# Minibinder mutations against a tyrosine phosphatase domain

The target is a tyrosine specific protein phosphatases domain-containing protein from the Terrabacteria group.

Target sequence: MAAHGCAIANSYWVLPGRFLAGRYPCSVDEDEACGRLRWLLEQGIDFLIDLTEAGEAGLVPYTALLSKEAAGVRREVSHTRLSIPDMCTPSPRQMRRILDKLDEALQLGRTVYLHCYGGIGRTGTVVGCYLVRHGMSGPQAIAQIAQWRSLTPDGWKPSPETRPQTDLVLRWAQLD

Starting binder: SDFEHQKEMLKIAFKSDDITPEQAATLRRNASKYIIENPPSLEEVKELLDLAEKIVEKVEKRLQ

The two are predicted to dock like this:
């Protein structure tokens, strides 16, 4: 995505115009939250995969605001929670379920936003396994994420965030 | 630890044969930024920077 096309810090296009990955799109400031959600809709996002747990870290739910913003522009938008506990690694079965839902949404022509809280750990794990499912080696997938994230404020931090998360990406070709 | 995770990410890239020159440059830059943001011991700085340089060198040899 070109220059200032990203209103959500730590987000990046995995498939330009089709699959965006990043951080939680809401904040305690409702005007800021509305602006970010509107920006997502303007990018064509109509399917959100939410990796956070309900109530995690006191996060303000955004689904009501998202529905209001979508109705305001006559768009339908779907939100699906496929939670992974923060700093944890999903089981291979859980990862397959997430990747299958992601592939299904993309195949049906949806434009997807995949997010966790920070956009680094859980999001990076899912993106990494997605890339491996679709032909990259684990090391390639990890380097590709670093390259995409290099333009974000926290791009120097490893993604995925933990050793177990990284190991899942590295092993995914055998586990998928 | 944060240092061990940073080192492991570089080792993963070093063992791979399909890292691009842009990806290698990104990894070297990221190692430098990590050092600035979370200054490790002098020995740890040397380890990370040596490994980052080896990645760049490996990619350069592959492409000539």
């Amino acid at each position: 995505m070109a220059a200032h096309g990203c209103a959500i810090a730590n987000s990046y296009w995995v498939l330009p115009g089709r699959f965006l990955a990043g951080r939680y799109p809401c904040s305690v400031d409702e005007d800021e939250a509305c602006g970010r959600l509107r920006w997502l809709l303007e990018q064509g996002i109509d399917f959100l995969i939410d990796l956070t747990e309900a109530g995690e870290a006191g996060l303000v739910p955004y689904t009501a605001l998202l529905s209001k913003e979508a109705a305001g522009v006559r768009r339908e938008v779907s939100h699906t929670r496929l939670s992974i506990p923060d700093m944890c690694t999903p089981s291979p079965r859980q990862m397959r379920r997430i990747l299958d839902k992601l592939d299904e949404a993309l195949q049906l022509g949806r434009t997807v936003y995949l997010h966790c809280y920070g956009g680094i750990g859980r999001t990076g794990t899912v993106v990494g396994c997605y890339l491996v499912r679709h032909g990259m080696s684990g090391p390639q997938a990890i380097a590709q994420i670093a390259q995409w994230r290099s333009l974000t404020p926290d791009g120097w931090k490893p993604s995925p965030e933990t050793r177990p998360q990284t190991d899942l990406v590295l092993r995914w070709a055998q586990l998928d | 630890s944060d240092f061990e995770h940073q080192k492991e990410m570089l080792k993963i890239a070093f063992k791979s044969d399909d890292i691009t020159p842009e990806q290698a440059a990104t990894l070297r830059r990221n190692a430098s930024k990590y050092i600035i943001e979370n200054p490790p011991s002098l020995e740890e700085v040397k380890e990370l920077l040596d490994l980052a340089e080896k990645i760049v060198e490996k990619v350069e040899k592959r492409l000539q």

All structures and binding effects described here are predicted by computation, and none is measured in a laboratory.

## Asp18Gly

Asp18Gly yields a binder predicted to grip the target far less firmly than the starting design, which remains the template, the best design so far. In the binder's loop, Asp18 hydrogen-bonds to target Ser137 and rests against Gln140. The mutant cannot be placed reliably on the target. Glycine removes the side chain and frees the backbone, and either effect could unsettle the loop.

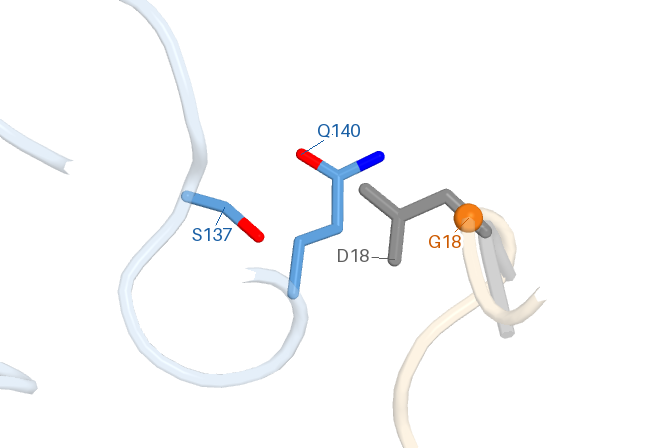
Asp18Gly beside target Ser137 and Gln140, with the old side chain in gray, the new residue in orange and target residues in blue. Only one of the repeated predictions is pictured each time, with dashes for its possible hydrogen bonds; the text counts only contacts that most of the models share.

## Gln23Glu and Arg29Leu

The predicted change in binding for Gln23Glu with Arg29Leu is a large decrease. Both sit in the binder's second helix, where Gln23 lies against target Ala143 and Gln147 and hydrogen-bonds to the latter, while Arg29 only grazes Ser150. No dependable binding mode emerges, so the two effects cannot be separated, and the template stays.

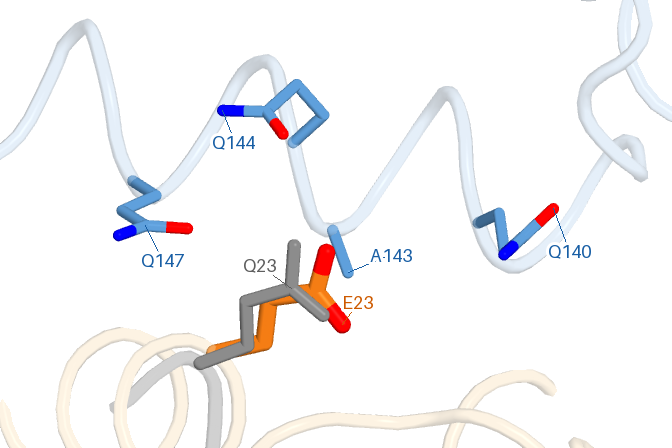
Gln23Glu, overlaid on the template's pose, near target Gln140, Ala143, Gln144 and Gln147.

## Gln23Asn

The modelled interaction of the Gln23Asn mutant loses strength against the template, which is retained. Asparagine keeps the contact with target Ala143 and the hydrogen bond to Gln147, but no longer packs against Gln147. The amide chemistry is the same, so the extra reach of glutamine probably matters.

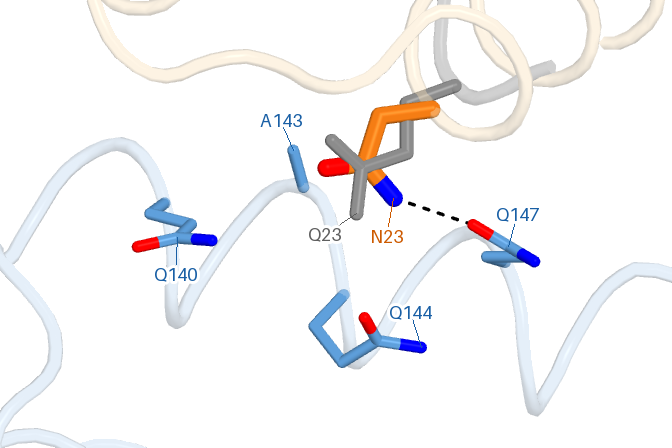
Gln23Asn with target Gln140, Ala143, Gln144 and Gln147.

## Gln23Met and Leu27His

For Gln23Met with Leu27His, the prediction is greatly weakened binding, and the pair is dropped. Methionine cannot reproduce the amide hydrogen bond to target Gln147. One helical turn along, histidine puts a polar ring where Leu27 brushes target Ala146. The mutant's placement is uncertain, and either mutation could be responsible.

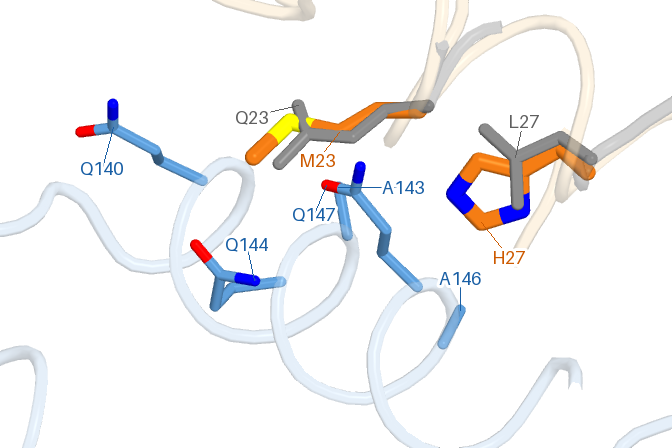
Gln23Met and Leu27His facing target Ala143, Ala146 and Gln147.

## Gln6Leu and Ile19Phe

The mutant carrying Gln6Leu and Ile19Phe is expected to lose much of its affinity, leaving the template unchanged. Gln6, in the binder's first helix, rests on target Pro158, and loop residue Ile19 lightly touches target Pro139 and Ala143. Greasy side chains might seem to suit such neighbours, but no reliable complex is obtained, and the old contacts do not explain why.

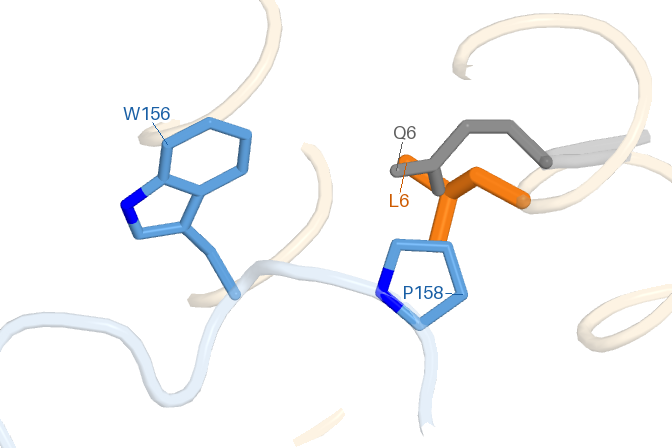
Gln6Leu beside target Trp156 and Pro158.

## Leu27Tyr

Leu27Tyr yields a binder predicted to grip the target more firmly, and it becomes the template. Where leucine only skims target Ala146, tyrosine settles against Ala143. Small alanine side chains leave room on the face of the target helix, and the larger, flat ring probably covers that surface better.

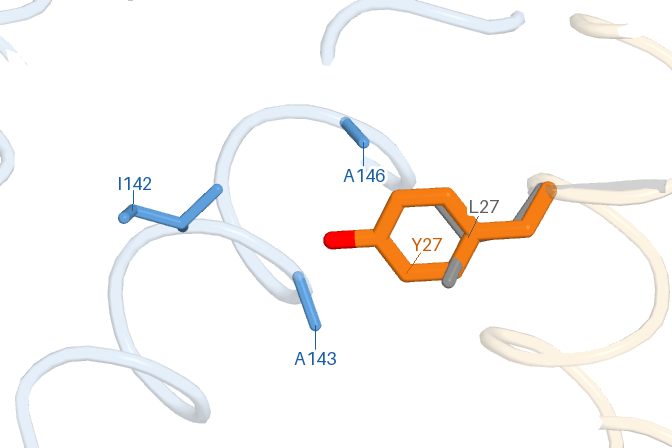
Leu27Tyr with target Ile142, Ala143 and Ala146.

## Gln6Glu, Asp18Glu and Glu22Ala

With Gln6Glu, Asp18Glu and Glu22Ala together, computed binding decreases sharply, and none is kept. In the template, Gln6 hydrogen-bonds to the backbone of target Trp156 and lies on Pro158, whereas Glu6 hardly reaches either. Glu18 trades packing against target Gln140 for a hydrogen bond to Ser137. Ala22, in the second helix, gives up glutamate's hydrogen bond and close contact with target Gln147. The losses at positions 6 and 22 are plausible causes, though neither is isolated.

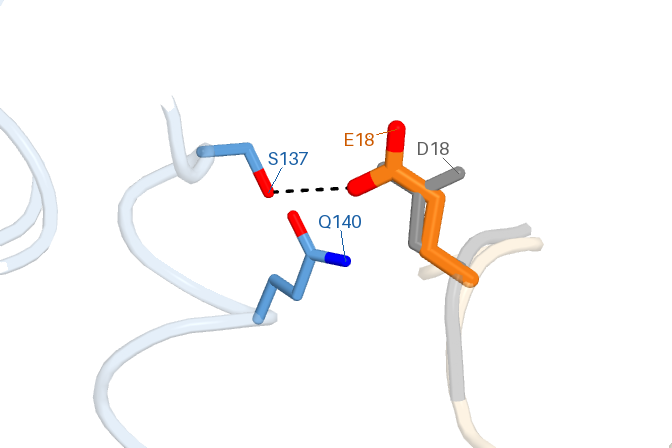
Asp18Glu beside target Ser137 and Gln140.

## His5Tyr and Glu37Asp

The predicted interaction of the His5Tyr and Glu37Asp mutant is far weaker than that of the template, which stays. In the first helix, Tyr5 keeps histidine's contacts with target Pro158, Glu161 and Thr162 and its hydrogen bond to the Pro160 backbone. It also reaches Arg163 and hydrogen-bonds to Thr166 and the Thr162 backbone.

In the second helix, the shorter Asp37 hydrogen-bonds to target Trp156 instead of lying against it. Elsewhere, binder Met9 leaves target Ile142, and the backbone of binder Asp18 bonds to Gln140. The lost packing may matter, but these mixed changes do not readily explain so large a drop.

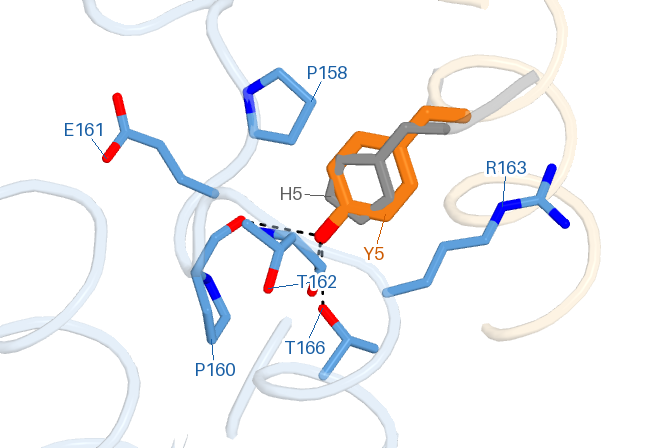
His5Tyr among target Pro158, Pro160, Glu161, Thr162, Arg163 and Thr166.

## Ser16Ile and Thr26Ala

For Ser16Ile with Thr26Ala, the prediction is improved binding, and both enter the template. In the loop, Ile16 keeps serine's contact with target Pro139 and extends to Gln140. In the second helix, Ala26 only skims target Ala146, Gln147 and Ser150, whereas threonine presses on Ala146 and Gln147.

Binder Asn30 now meets target Ser150, while binder His5 loses its packing with Glu161, Asp18 its packing with Gln140, and Gln23 its hydrogen bond to Gln147. Better nonpolar cover of Pro139, or closer seating of the helix, could outweigh these losses, but neither mutation is tested alone.

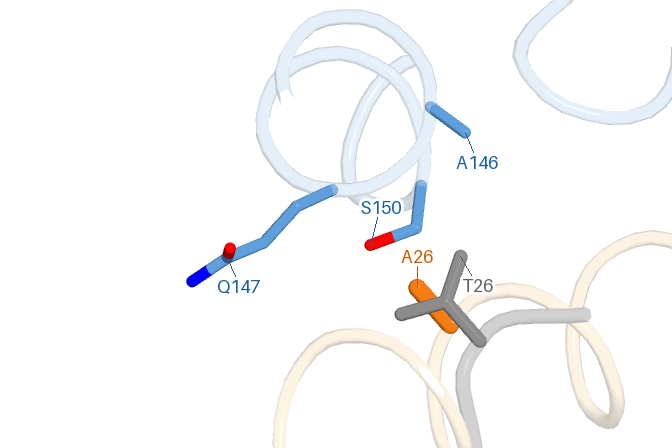
Thr26Ala facing target Ala146, Gln147 and Ser150.

## His5Tyr and Gln6Ile

Combining His5Tyr with Gln6Ile is expected to cost a great deal of affinity, so the template is kept. His5 sits against target Pro158, Thr162 and Arg163 and bonds to the Pro160 backbone. Isoleucine cannot make Gln6's side-chain hydrogen bond to the target's Trp156 backbone. That is a possible cause, but the mutant has no trustworthy placement in which to check it.

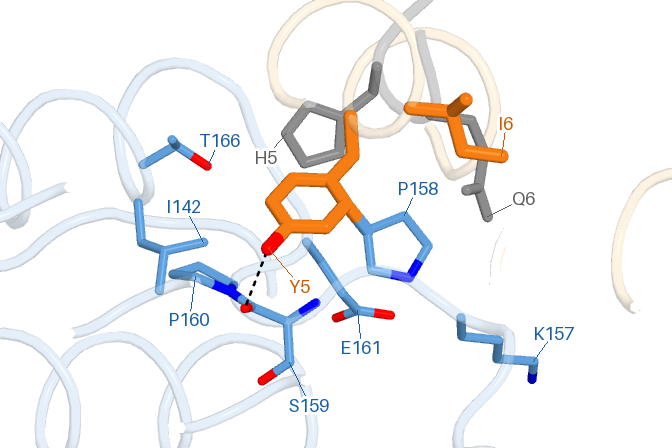
His5Tyr and Gln6Ile near target Pro158, Pro160, Glu161 and Thr166.

## Gln23Glu

Gln23Glu alone yields a binder predicted to grip far less firmly, and it is not adopted. The template's Gln23 nestles against target Ala143 and Gln147, while the mutant finds no convincing position. Glutamate has nearly the same shape, so the likely problem is a negative charge, or the loss of a hydrogen-bond donor, at a partly covered site.

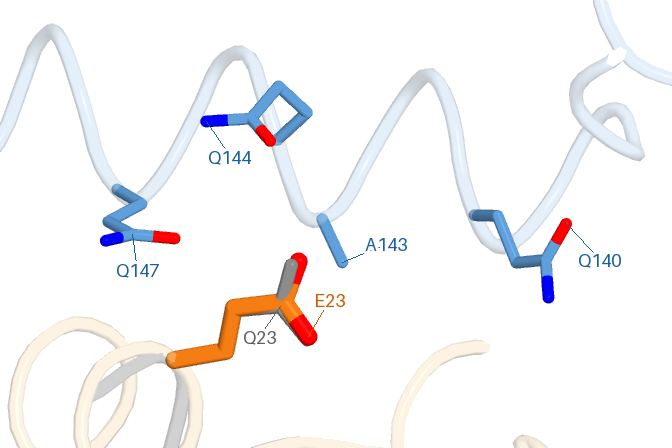
Gln23Glu, overlaid on the template's pose, with target Gln140, Ala143, Gln144 and Gln147.

## Tyr27Val and Lys33Met

The predicted change for Tyr27Val with Lys33Met is a decrease in binding, and the template stands. Tyr27 covers target Ala143 and Ala146, but valine makes only glancing contact with Ala146. Further along the helix, Met33 lies against target Trp156 as lysine does, and binder Gln23 gains a hydrogen bond to Gln144. Losing the ring is the likelier cause, consistent with the gain from Leu27Tyr.

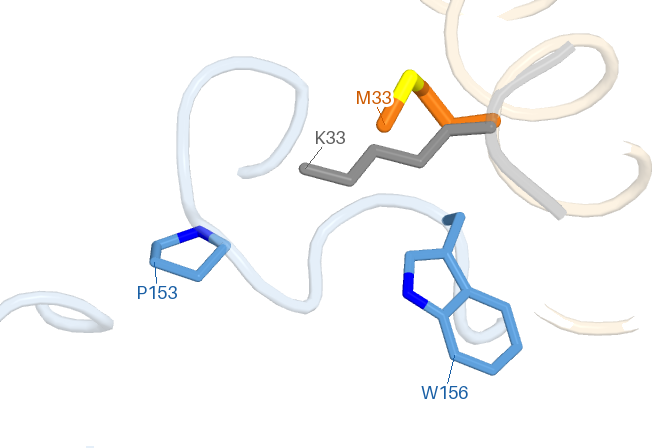
Lys33Met beside target Pro153 and Trp156.

## His5Ser and Asn38Val

The modelled interaction of the His5Ser and Asn38Val mutant loses much of the template's strength, and both are discarded. Serine is probably too short to span target Pro158, Thr162 and Arg163 as histidine does. Asn38, in the loop after the second helix, has only marginal contact with target Trp156. This points toward position 5, although the mutant's binding mode is unresolved.

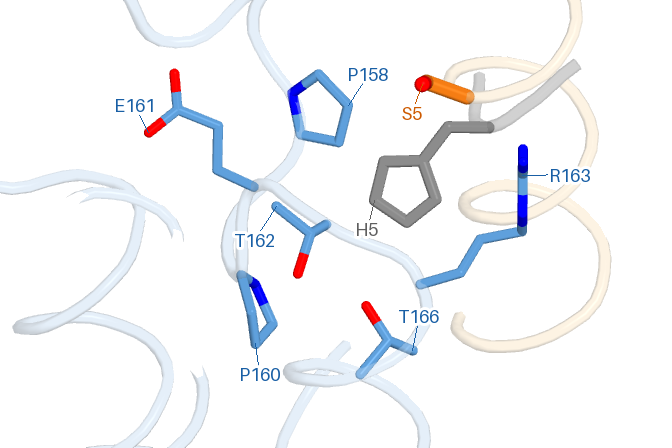
His5Ser, overlaid on the template's pose, near target Pro158, Pro160, Thr162 and Arg163.

## Asp18Lys, Tyr27Met and Tyr34Leu

For Asp18Lys, Tyr27Met and Tyr34Leu together, predicted binding is greatly weakened, and the template is unchanged. Lysine reverses the charge of a residue that hydrogen-bonds to target Gln140. The other mutations remove the second helix's aromatic rings from target Ala143 and Ala146 and from Trp156. With no reliable model of the complex, the loss cannot be apportioned.

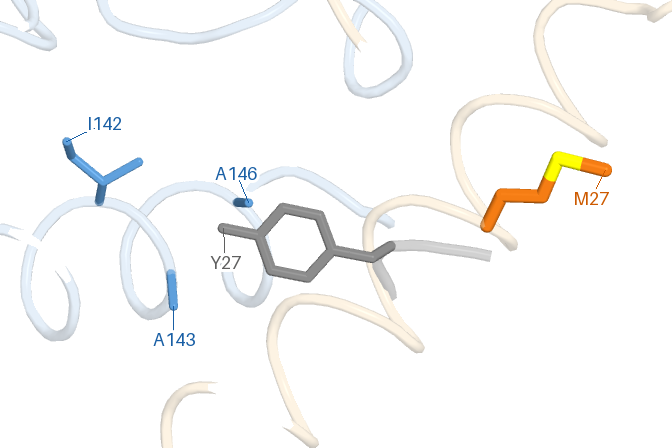
Tyr27Met with target Ile142, Ala143 and Ala146.

## Met9Ile

The Met9Ile mutant is expected to keep about the same affinity, so the template retains methionine. In the first helix, Met9 touches target Ile142 and Pro158, while the shorter isoleucine reaches only Pro158. Binder His5 and Tyr27 gain hydrogen bonds to the backbones of target Glu161 and Ala143, respectively. These may compensate, or the Ile142 contact may contribute little.

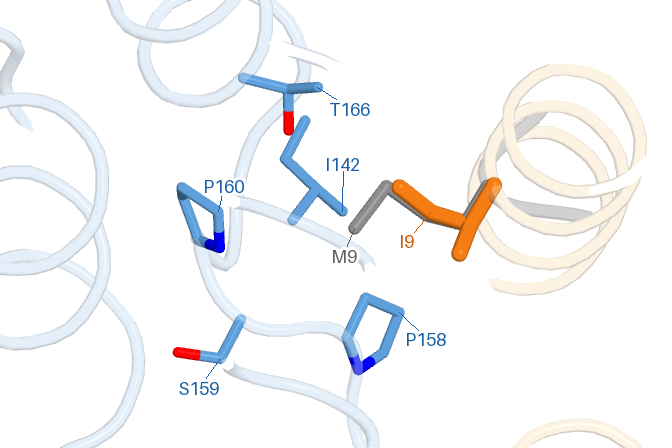
Met9Ile near target Ile142, Pro158, Pro160 and Thr166.

## Arg29Ile

Arg29Ile yields a binder predicted to grip about as firmly as the template, and it is not carried forward. Arginine rests against target Ser150, which isoleucine only brushes. Binder Asn30 gains contact with target Gly155 and a hydrogen bond to the Ala146 backbone, while binder Lys33 bonds to the Ser150 backbone. Neighbouring residues thus appear able to make up for the arginine.

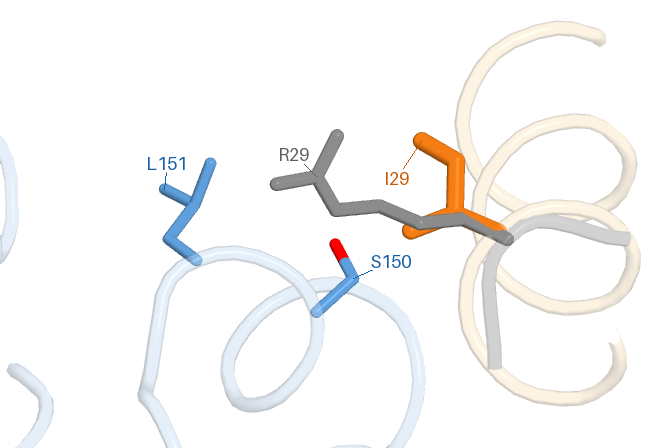
Arg29Ile beside target Ser150 and Leu151.

## His5Tyr, Met9Ile and Tyr34Phe

With His5Tyr, Met9Ile and Tyr34Phe together, computed binding increases, and this mutant becomes the template. Tyr5 preserves histidine's contacts, adds packing with target Glu161 and Thr166, and hydrogen-bonds to Thr166 and the Thr162 backbone. Ile9 again keeps Pro158 and releases Ile142. Phe34 stays against target Trp156 without needing a hydroxyl, and binder Tyr27 bonds to the Ala143 backbone.

Tyr5 is a tempting explanation, since Met9Ile alone changes little. However, His5Tyr also appears in much poorer mutants, with Glu37Asp or Gln6Ile, so any benefit seems to depend on the surrounding residues. The gain belongs to the combination.

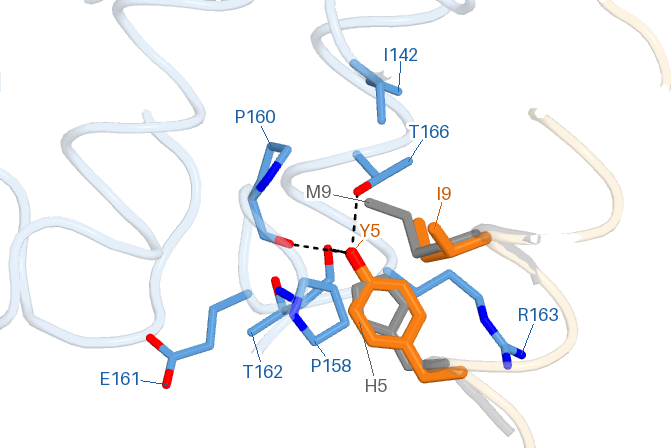
His5Tyr and Met9Ile with target Ile142, Pro158, Pro160, Thr162 and Thr166.

## The resulting design

The best design overall carries His5Tyr, Met9Ile, Ser16Ile, Thr26Ala, Leu27Tyr and Tyr34Phe. It is predicted to bind far better than the starting design, and its interface is modelled with confidence.

Final sequence: SDFEYQKEILKIAFKIDDITPEQAAAYRRNASKFIIENPPSLEEVKELLDLAEKIVEKVEKRLQ

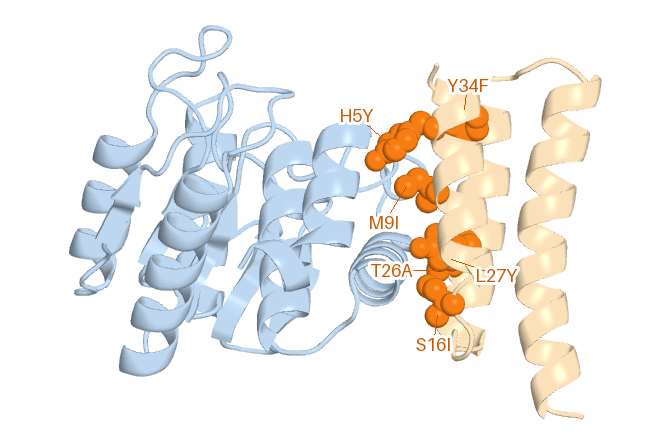
The whole final complex, with the target in pale blue, the binder in pale orange and side chains that differ from the start as orange spheres.

## What the target wants from a binder

Along the target helix from Pro139 to Ser150, the predictions favor tyrosine at binder position 27, covering Ala143 and Ala146, and glutamine at 23, against Ala143 and Gln147. These have the clearest support from single mutations, along with Asp18 near target Gln140. Ile16 and Ala26 are favored as a pair, while position 29 tolerates isoleucine.

At the target loop around Pro158, the predictions favor a ring with hydrogen-bonding ability at binder position 5, with tyrosine preferred in the company of Ile9 and Phe34. Position 6 fares best as glutamine, bonded to the Trp156 backbone, and position 9 accepts methionine or isoleucine. Target Trp156 is surrounded by binder Asn30, Lys33, Phe34, Glu37 and Asn38, which argues for keeping an aromatic ring at 34 and long side chains at 33 and 37. Binder Ile12 covers target Pro139 and Leu170, and Glu8 forms a salt bridge with Arg163, though neither is tested by mutation.

The predictions argue against glycine at 18 and against shortening or charging Gln23. Replacing Gln6, shrinking residues 5, 22 or 37, and removing the rings at 27 or 34 also look risky, although that evidence comes only from combined mutations.